# Mutating a nanobody against ZapA

The target is cell division protein ZapA from the Nitrospinae/Tectomicrobia group: MEPNKVISVEIFGQQLHLKSAADPSYTAQLAEYVDGQIRKVSRQSNDPLKVVLLASMNIANELHEERKKQEETDEILSRRAESLLQRIERSF

The starting nanobody, numbered sequentially along its chain, is: QVQLQESGGGLVQAGGSLRLSCAVSGITSRILAMYWYRQAPGKQRELVAIIYSSGRIDYADSAKGRFTISRDNTKNTVYLQMDNLKPEDTAVYYCNALTVASSYWGQGTQVTVSS

The predicted pose of the binder on its target:
């Protein structure tokens, strides 16, 4: 088993050194995504802390929306599984 | 001491061009981005352009196609080339340098475009 590697990325001009077992290509994609979110906010603010906090809020909102979609899908699948079980029980 | 010094403003006829410069001195932290803003009389300050440390650039819609932001890496100087100027471009133009610690403002340079 390979130990965690140090992966270097750059976000908003800052060099970061991350310990991760993740693929470096995936980690670079995350860094580019975060940098892009910061640049969107940088169009409206030039306060360094506010820019990062607002970008973090945008990312958190996307996560929350994706969690809502997953919960809806899980509910649909659970109802289908329950309906199938009821049909099986009736056959016995 | 951090200083940002804008220059290159002035009076120009509509359709003309100006090149603004912003010379930065005294900053000890890495510059993350350089901004140009403008403020017309009676209006709020608005973004014109951003150049990031990566070299990526963003423009406000009002600037696209007419203005070009650039940087001289050897002189800590940022430029705004303004072409095809219109009376509505009349404003005080400010540069701003963003670091992790703070942002720093210049005092501004007046651009006046006559019809």
């Amino acid at each position: 088993m390979e130990p965690n590697k140090v992966i270097s990325v750059e976000i908003f001009g800052q060099q970061l050194h991350l310990k991760s077992a993740a693929d470096p290509s995936y980690t670079a994609q995350l860094a580019e995504y975060v940098d892009g979110q910061i640049r969107k906010v940088s169009r409206q603010s030039n306060d360094p802390l506010k820019v990062v906090l607002l970008a973090s809020m945008n990312i958190a909102n996307e996560l929350h929306e994706e969690r809502k979609k997953q919960e809806e899908t899980d509910e649909i699948l659970s109802r289908r599984a329950e309906s199938l079980l009821q049909r099986i029980e009736r056959s016995f | 001491q951090v200083q940002l010094q804008e220059s290159g403003g002035g009076l120009v006829q509509a359709g003309g061009s100006l090149r603004l410069s912003c010379a930065v001195s005294g900053i000890t932290s890495r510059i993350l981005a350089m901004y140009w803003y403008r403020q017309a009389p009676g209006k709020q300050r608005e973004l014109v352009a951003i150049i990031y440390s990566s070299g990526r650039i963003d423009y406000a819609d009002s600037a696209k196609g007419r203005f070009t932001i650039s940087r001289d890496n050897t002189k800590n100087t940022v430029y705004l080339q303004m072409d095809n100027l219109k009376p509505e471009d009349t404003a005080v133009y400010y540069c701003n340098a963003l670091t992790v610690a703070s942002s720093y403002w210049g005092q501004g340079t007046q651009v006046t475009v006559s019809s």

Nothing here was tested at the bench; all structures and effects on binding are model predictions.

1. Arg30Ser/Tyr52Phe ranks about level with the starting nanobody, which remains the template. In CDR1, Arg30 forms a salt bridge with target Glu10 and a hydrogen bond to the backbone of Gly13, whereas serine keeps no lasting contact. In CDR2, Phe52 still rests against target Arg39 and Ser42, but loses the tyrosine's contact with Phe12 and its hydrogen bond to the Arg39 backbone. Either these losses matter little or the mutations offset each other.

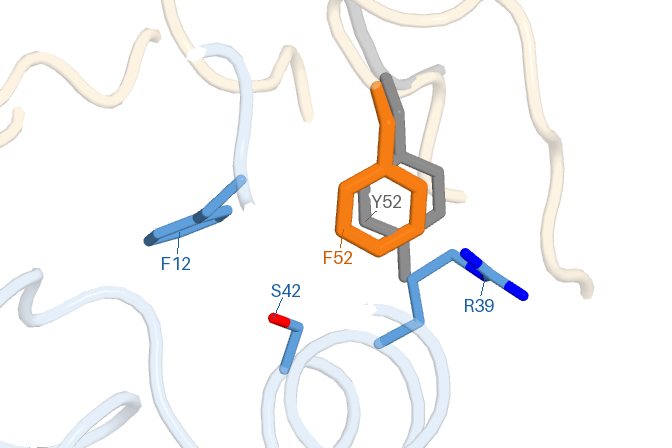
Tyr52Phe beside target Phe12, Arg39 and Ser42, with the old side chain gray, the new one orange and target residues blue. The close-ups each come from a single predicted structure, whose polar contacts are dashed; only those that persist from model to model count as bonds in the text.

2. Arg30Leu is predicted to bind worse than the template. Leucine cannot reproduce the arginine's bonds to target Glu10 and Gly13, and the model finds no reliable placement for the nanobody. Serine also lacks those bonds, so their loss may not be the whole explanation. A hydrophobic side chain may be less welcome near the glutamate than a small polar one, though serine was tried only with a second mutation.

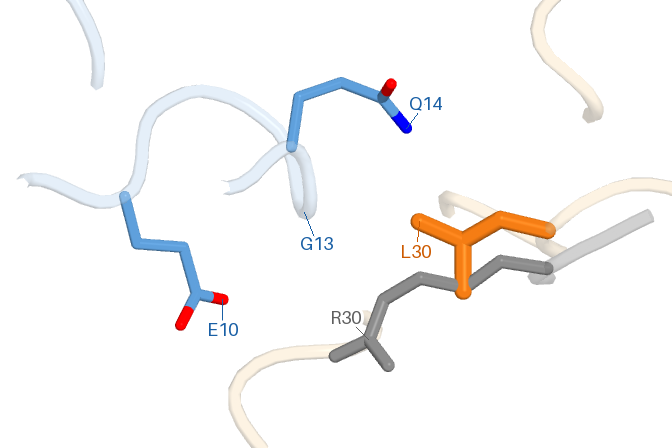
Arg30Leu with target Glu10, Gly13 and Gln14.

3. With Leu98Val/Ser103Arg, predicted affinity is lower. In the template's CDR3, Leu98 lies against target Phe12 and Pro48, while Ser103 hydrogen-bonds to the backbone of Asn46. Valine shortens the hydrophobic reach, and arginine puts a long, charged chain where a small hydroxyl sat. The binding mode becomes uncertain, and either mutation could be responsible.

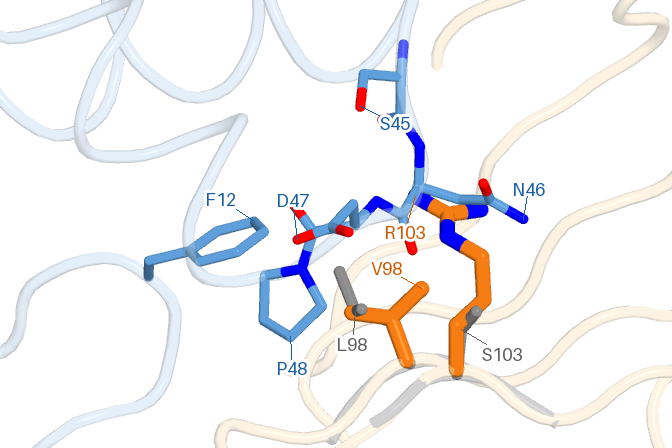
Leu98Val/Ser103Arg laid onto the template's pose, with target Phe12, Ser45, Asn46, Asp47 and Pro48.

4. Ser103Tyr on its own ranks worse, and the model no longer settles on a binding position. Tyrosine keeps a hydroxyl but carries it at the far end of a bulky ring. It probably cannot reproduce serine's close approach to the backbone of target Asn46.

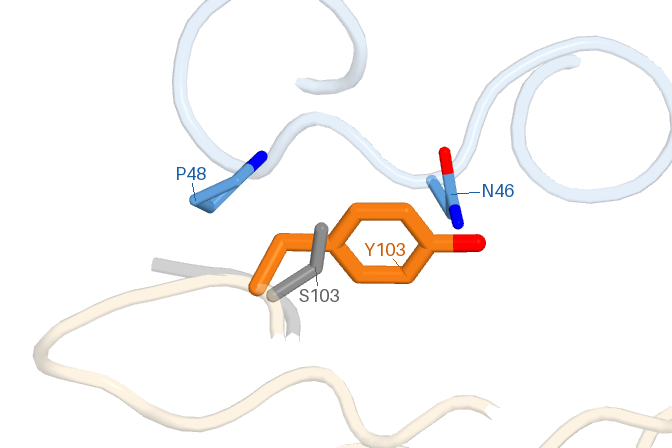
Ser103Tyr superimposed on the template's pose, near target Asn46 and Pro48.

5. Tyr52Phe/Asn96Leu is predicted to improve binding and becomes the template. Phe52 again lies against target Arg39 and Ser42. In CDR3, Leu96 replaces the asparagine's hydrogen bond to target Asn46 with nonpolar contact. Asn46 gains a hydrogen bond from the nanobody's framework Tyr37, while the bond from Ser103 to its backbone disappears. Covering Asn46 while supplying another polar partner may be favorable, but neither mutation is tested alone, so the gain belongs to the pair.

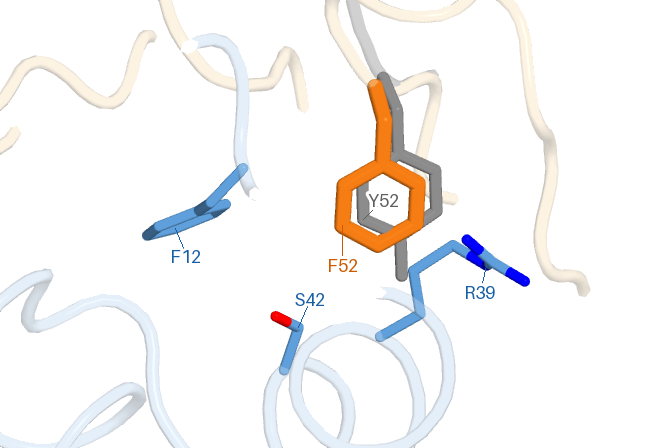
Tyr52Phe with target Phe12, Arg39 and Ser42.

6. Asp58Gly/Val100Ile ranks far worse than the new template, leaving no dependable model of the complex. Asp58 in CDR2 forms a salt bridge with target Arg43, which glycine cannot make. Val100 in CDR3 only grazes target Gln14 and Pro48, and isoleucine is a modest enlargement. The lost charge pair is the likelier cause, although this design does not separate the mutations.

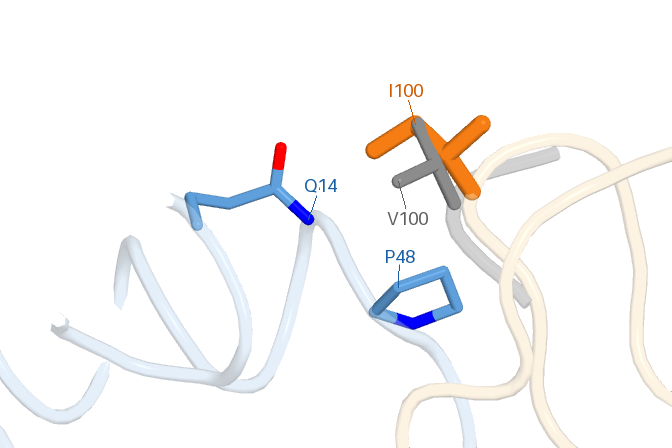
Val100Ile laid onto the template's pose, beside target Gln14 and Pro48.

7. Ser53Lys/Val100Lys leaves predicted affinity about unchanged, so the template stays. Ser53 in CDR2 has only slight contact with target Glu10 and Gly13, whereas lysine forms a salt bridge with the first and leans against the second. Lys100 remains as peripheral as valine. The new bridge brings no evident gain, perhaps because pairing charges at a surface scarcely repays the cost of taking them out of water.

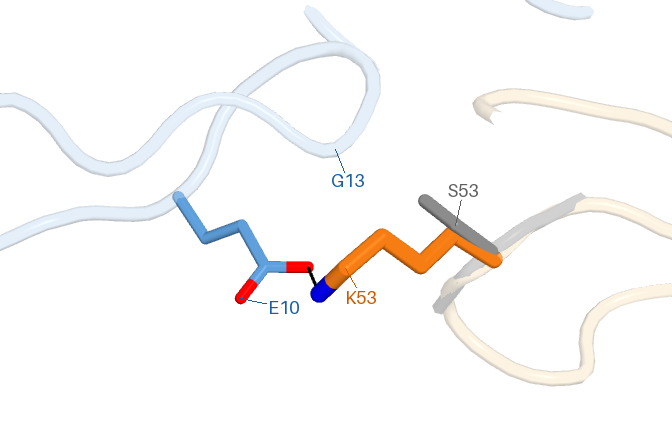
Ser53Lys with target Glu10 and Gly13.

8. Val100Arg makes no clear difference to the ranking and is not kept. Like valine and lysine, arginine merely brushes target Gln14 and Pro48. This position seems to have room for a long, positive side chain but no partner to reward it.

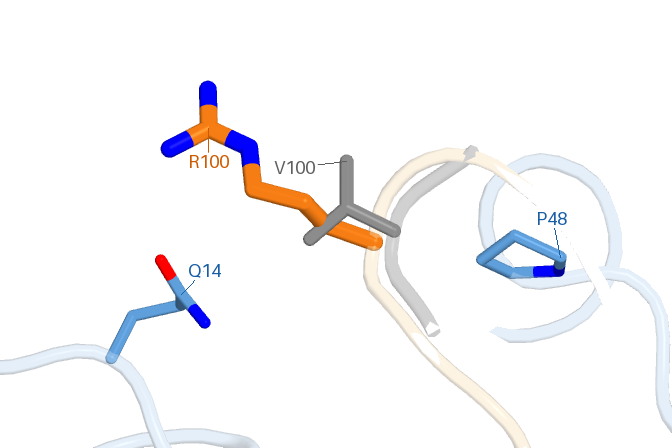
Val100Arg near target Gln14 and Pro48.

9. Predicted affinity is much lower with Phe52Ile. The template's phenylalanine presents a flat ring to target Arg39 and Ser42, and with isoleucine the model cannot place the nanobody reliably. Tyrosine and phenylalanine both support a defined complex, which suggests that this site needs aromatic shape as well as hydrophobicity. A ring can lie along an arginine side chain in a way that a branched aliphatic group cannot.

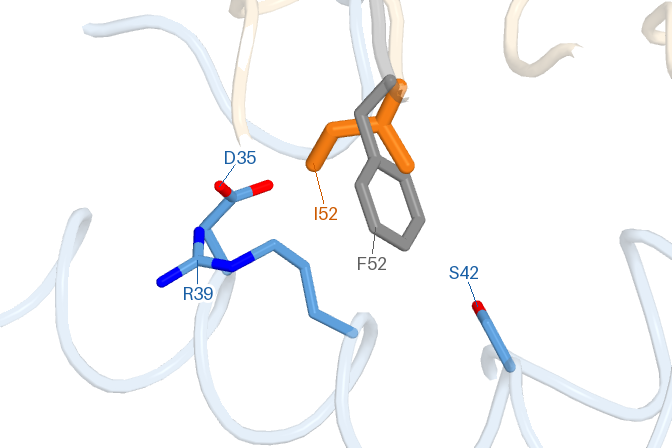
Phe52Ile superimposed on the template's pose, with target Asp35, Arg39 and Ser42.

10. Arg56Lys is predicted to bind about as well as the template, which keeps its arginine. At this CDR2 position, both residues form a salt bridge with target Glu32 and lie against Arg39, despite the like charge. The exchange preserves the positive charge and most of the reach, and apparently nothing here depends on the shape of arginine's guanidinium group.

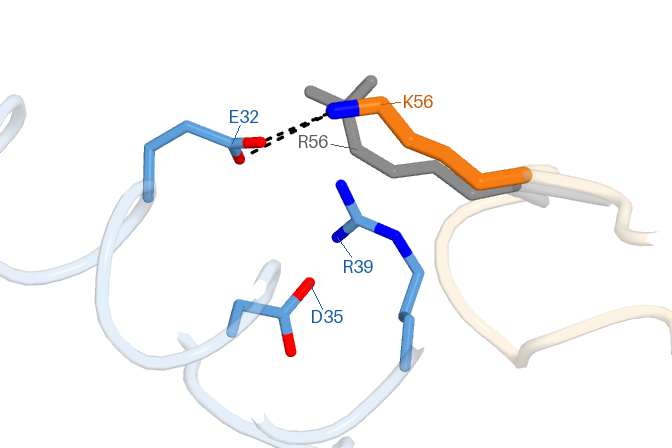
Arg56Lys among target Glu32, Asp35 and Arg39.

11. The modelled interface deteriorates sharply with Ser103Asp, and no convincing binding mode remains. Ser103 makes only glancing contact with target Asn46 in this template, so lost contacts do not explain an effect this large. Aspartate may be disfavored near backbone carbonyls and target Asp47, or it may disturb the conformation of CDR3.

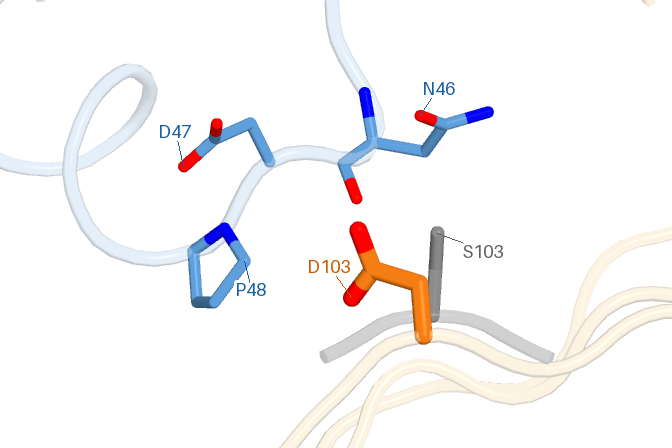
Ser103Asp laid onto the template's pose, near target Asn46, Asp47 and Pro48.

12. Ile50Gly is predicted to impair binding severely. Ile50 in CDR2 sits against target Ser42, and without its side chain the nanobody's placement becomes uncertain. Glycine probably leaves a gap against the target helix, and its flexibility may also loosen the segment that presents the nanobody's Phe52.

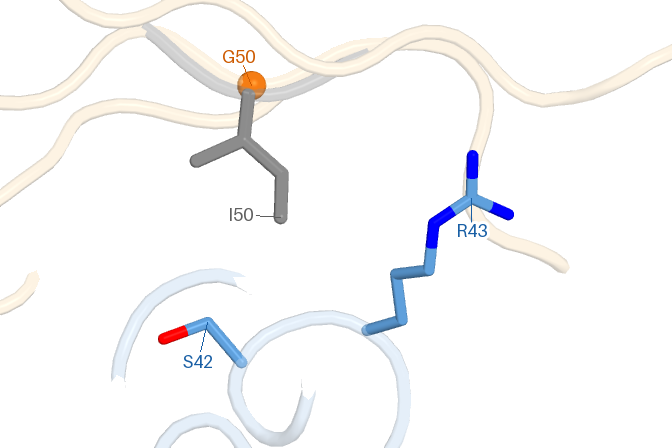
Ile50Gly superimposed on the template's pose, with target Ser42 and Arg43.

13. Ser103Ala also ranks far worse, again without a well-defined complex. Alanine removes only the hydroxyl, so bulk and charge cannot account for every setback at this position. The serine hydroxyl itself may matter, perhaps in shaping CDR3, though its faint contact with target Asn46 in the template does not reveal how.

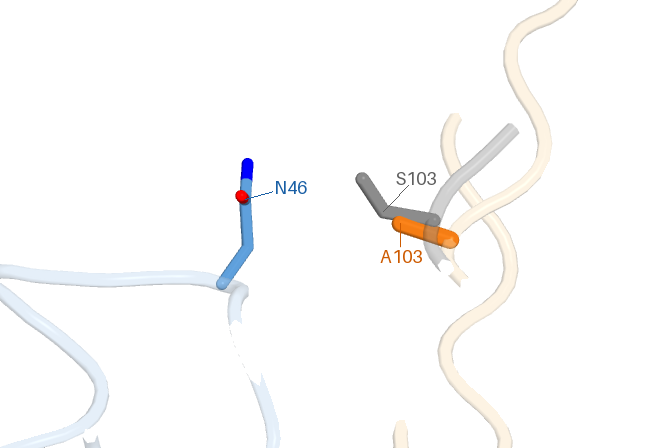
Ser103Ala beside target Asn46.

14. With Leu98Met, predicted affinity is higher, and this design becomes the template. Methionine keeps leucine's contacts with target Phe12 and Pro48 and also reaches Asn46. The nanobody's Ser103 regains its hydrogen bond to the Asn46 backbone. A longer, unbranched and flexible side chain plausibly fits this largely nonpolar patch more closely and lets the neighboring part of CDR3 settle against the target.

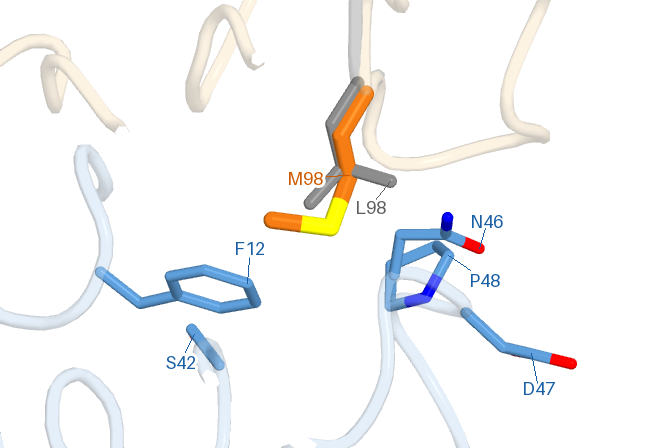
Leu98Met with target Phe12, Ser42, Asn46, Asp47 and Pro48.

15. Leu32Ala is predicted to bind better and is carried forward as the new template. At this CDR1 position, alanine still touches target Phe12, as leucine did. The gains appear elsewhere in the nanobody: Ser53 forms a hydrogen bond to target Glu10, and Val100 comes to rest against Phe12 and Gln14. Leucine's bulk may have held the surrounding loops away from this part of the target, so trimming it could allow a closer fit.

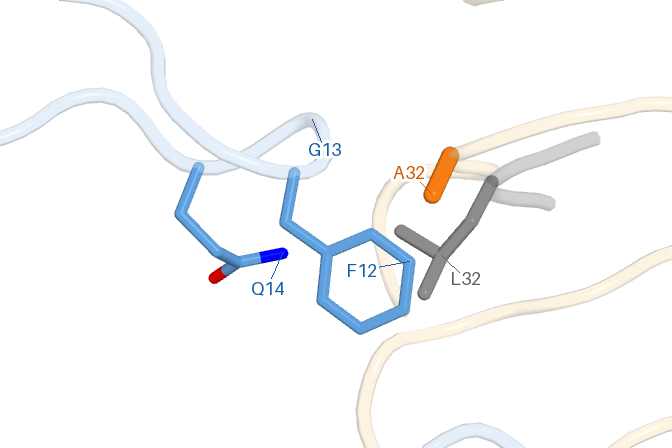
Leu32Ala next to target Phe12, Gly13 and Gln14.

16. Ser103Pro ranks worse than the template. Proline has neither a hydroxyl nor a backbone NH, and it only skims target Asn46 and Pro48 where serine bonded to the Asn46 backbone. The effect spreads: the nanobody's Tyr35 loses its hydrogen bond to the backbone of target Ser45 and its contact with Asn46, and Asp58 no longer lies snugly against Arg43. Like the other replacements, this suggests that serine's small, polar side chain helps seat the wider interface.

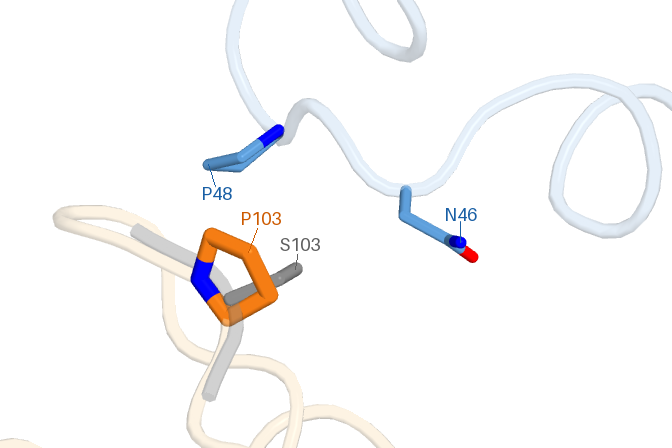
Ser103Pro with target Asn46 and Pro48.

17. Ser54Asn has no clear effect on predicted binding and is not adopted. Ser54 in CDR2 lies at the fringe of target Glu10 and Arg39, while the longer asparagine reaches Asp35 and forms a hydrogen bond. At the edge of an interface, such a bond may simply replace an equally good one to water.

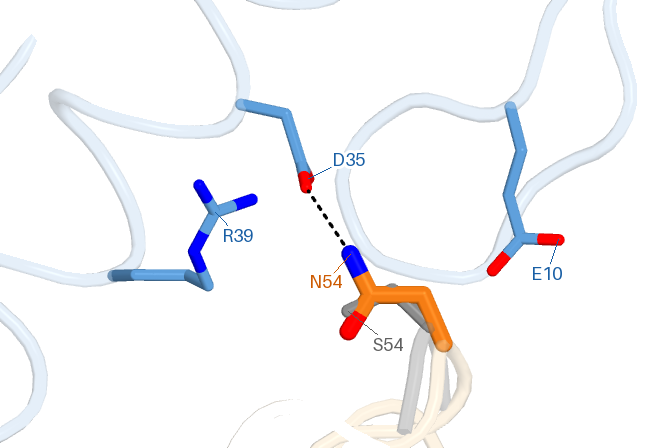
Ser54Asn near target Glu10, Asp35 and Arg39.

18. Met98Ile/Ser102Gly is predicted to bind far worse. Ile98 touches the same target residues as methionine, Phe12, Asn46 and Pro48, and Gly102 is as marginal to Pro48 as serine was. Elsewhere in CDR3, however, Val100 loses contact with Phe12 and Ser103 loses its bond to the Asn46 backbone. Branching close to the backbone at position 98, extra flexibility at 102, or both may unsettle the loop. Valine at 98 is branched in the same way, but it too was tried only in a pair.

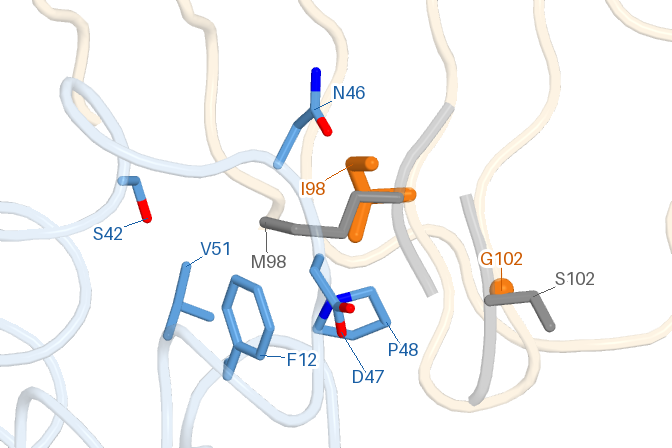
Met98Ile/Ser102Gly with target Phe12, Ser42, Asn46, Asp47, Pro48 and Val51.

19. Val100Ser ranks about the same as the template, which is retained. Serine preserves valine's contacts with target Phe12 and Gln14 and adds a hydrogen bond to Gln14. The new bond may just balance the smaller nonpolar surface, in keeping with this position's earlier tolerance of lysine and arginine.

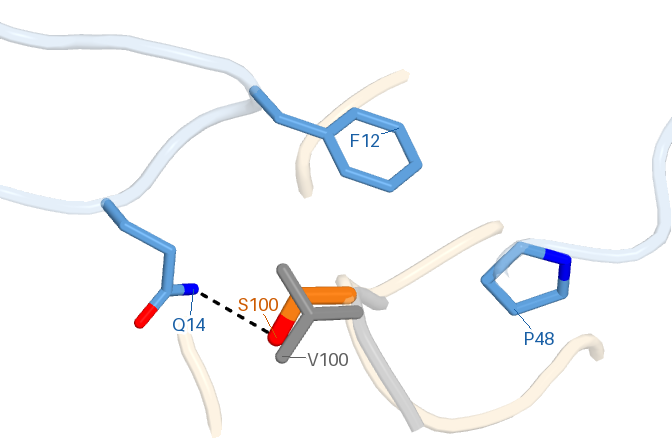
Val100Ser with target Phe12, Gln14 and Pro48.

The best design overall is design 15, which carries Leu32Ala/Tyr52Phe/Asn96Leu/Leu98Met. It ranks far better than the starting nanobody, and its modelled interface is of moderate confidence.

Its sequence is: QVQLQESGGGLVQAGGSLRLSCAVSGITSRIAAMYWYRQAPGKQRELVAIIFSSGRIDYADSAKGRFTISRDNTKNTVYLQMDNLKPEDTAVYYCLAMTVASSYWGQGTQVTVSS

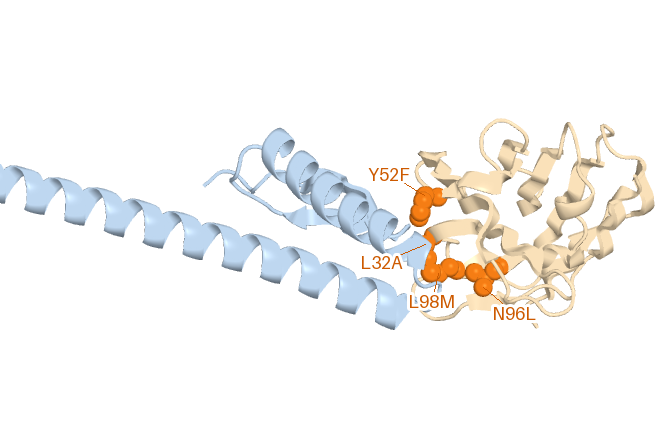
The whole final complex, with the target pale blue, the nanobody pale orange and the side chains that differ from the start as orange spheres.

The predictions favor a binder that fits closely around target Phe12 and the stretch from Asn46 to Pro48. On the nanobody, that means a small alanine at position 32, a flexible, hydrophobic methionine at 98 and serine at 103, where every replacement ranks worse. Leu96 covers target Asn46 while the nanobody's Tyr37 hydrogen-bonds to it, an arrangement supported only in combination with Phe52.

Along the target helix bearing Arg39, Ser42 and Arg43, the predictions favor an aromatic ring at nanobody position 52 and the nonpolar bulk of Ile50. Asp58, paired with target Arg43, is probably worth keeping. Either arginine or lysine at 56 serves target Glu32, and Arg30 suits Glu10 better than leucine does, although serine there is tolerated alongside Tyr52Phe.

The changes to avoid, by these predictions, are removing the side chain at 50, replacing the ring at 52 with isoleucine, and altering Ser103. Valine or isoleucine at 98 and glycine at 58 or 102 are suspect, with evidence from paired mutations only. Extra salt bridges or hydrogen bonds from positions 53, 54 and 100 bring no clear predicted gain; the modelled improvements come with changes to the size and shape of side chains already at the interface.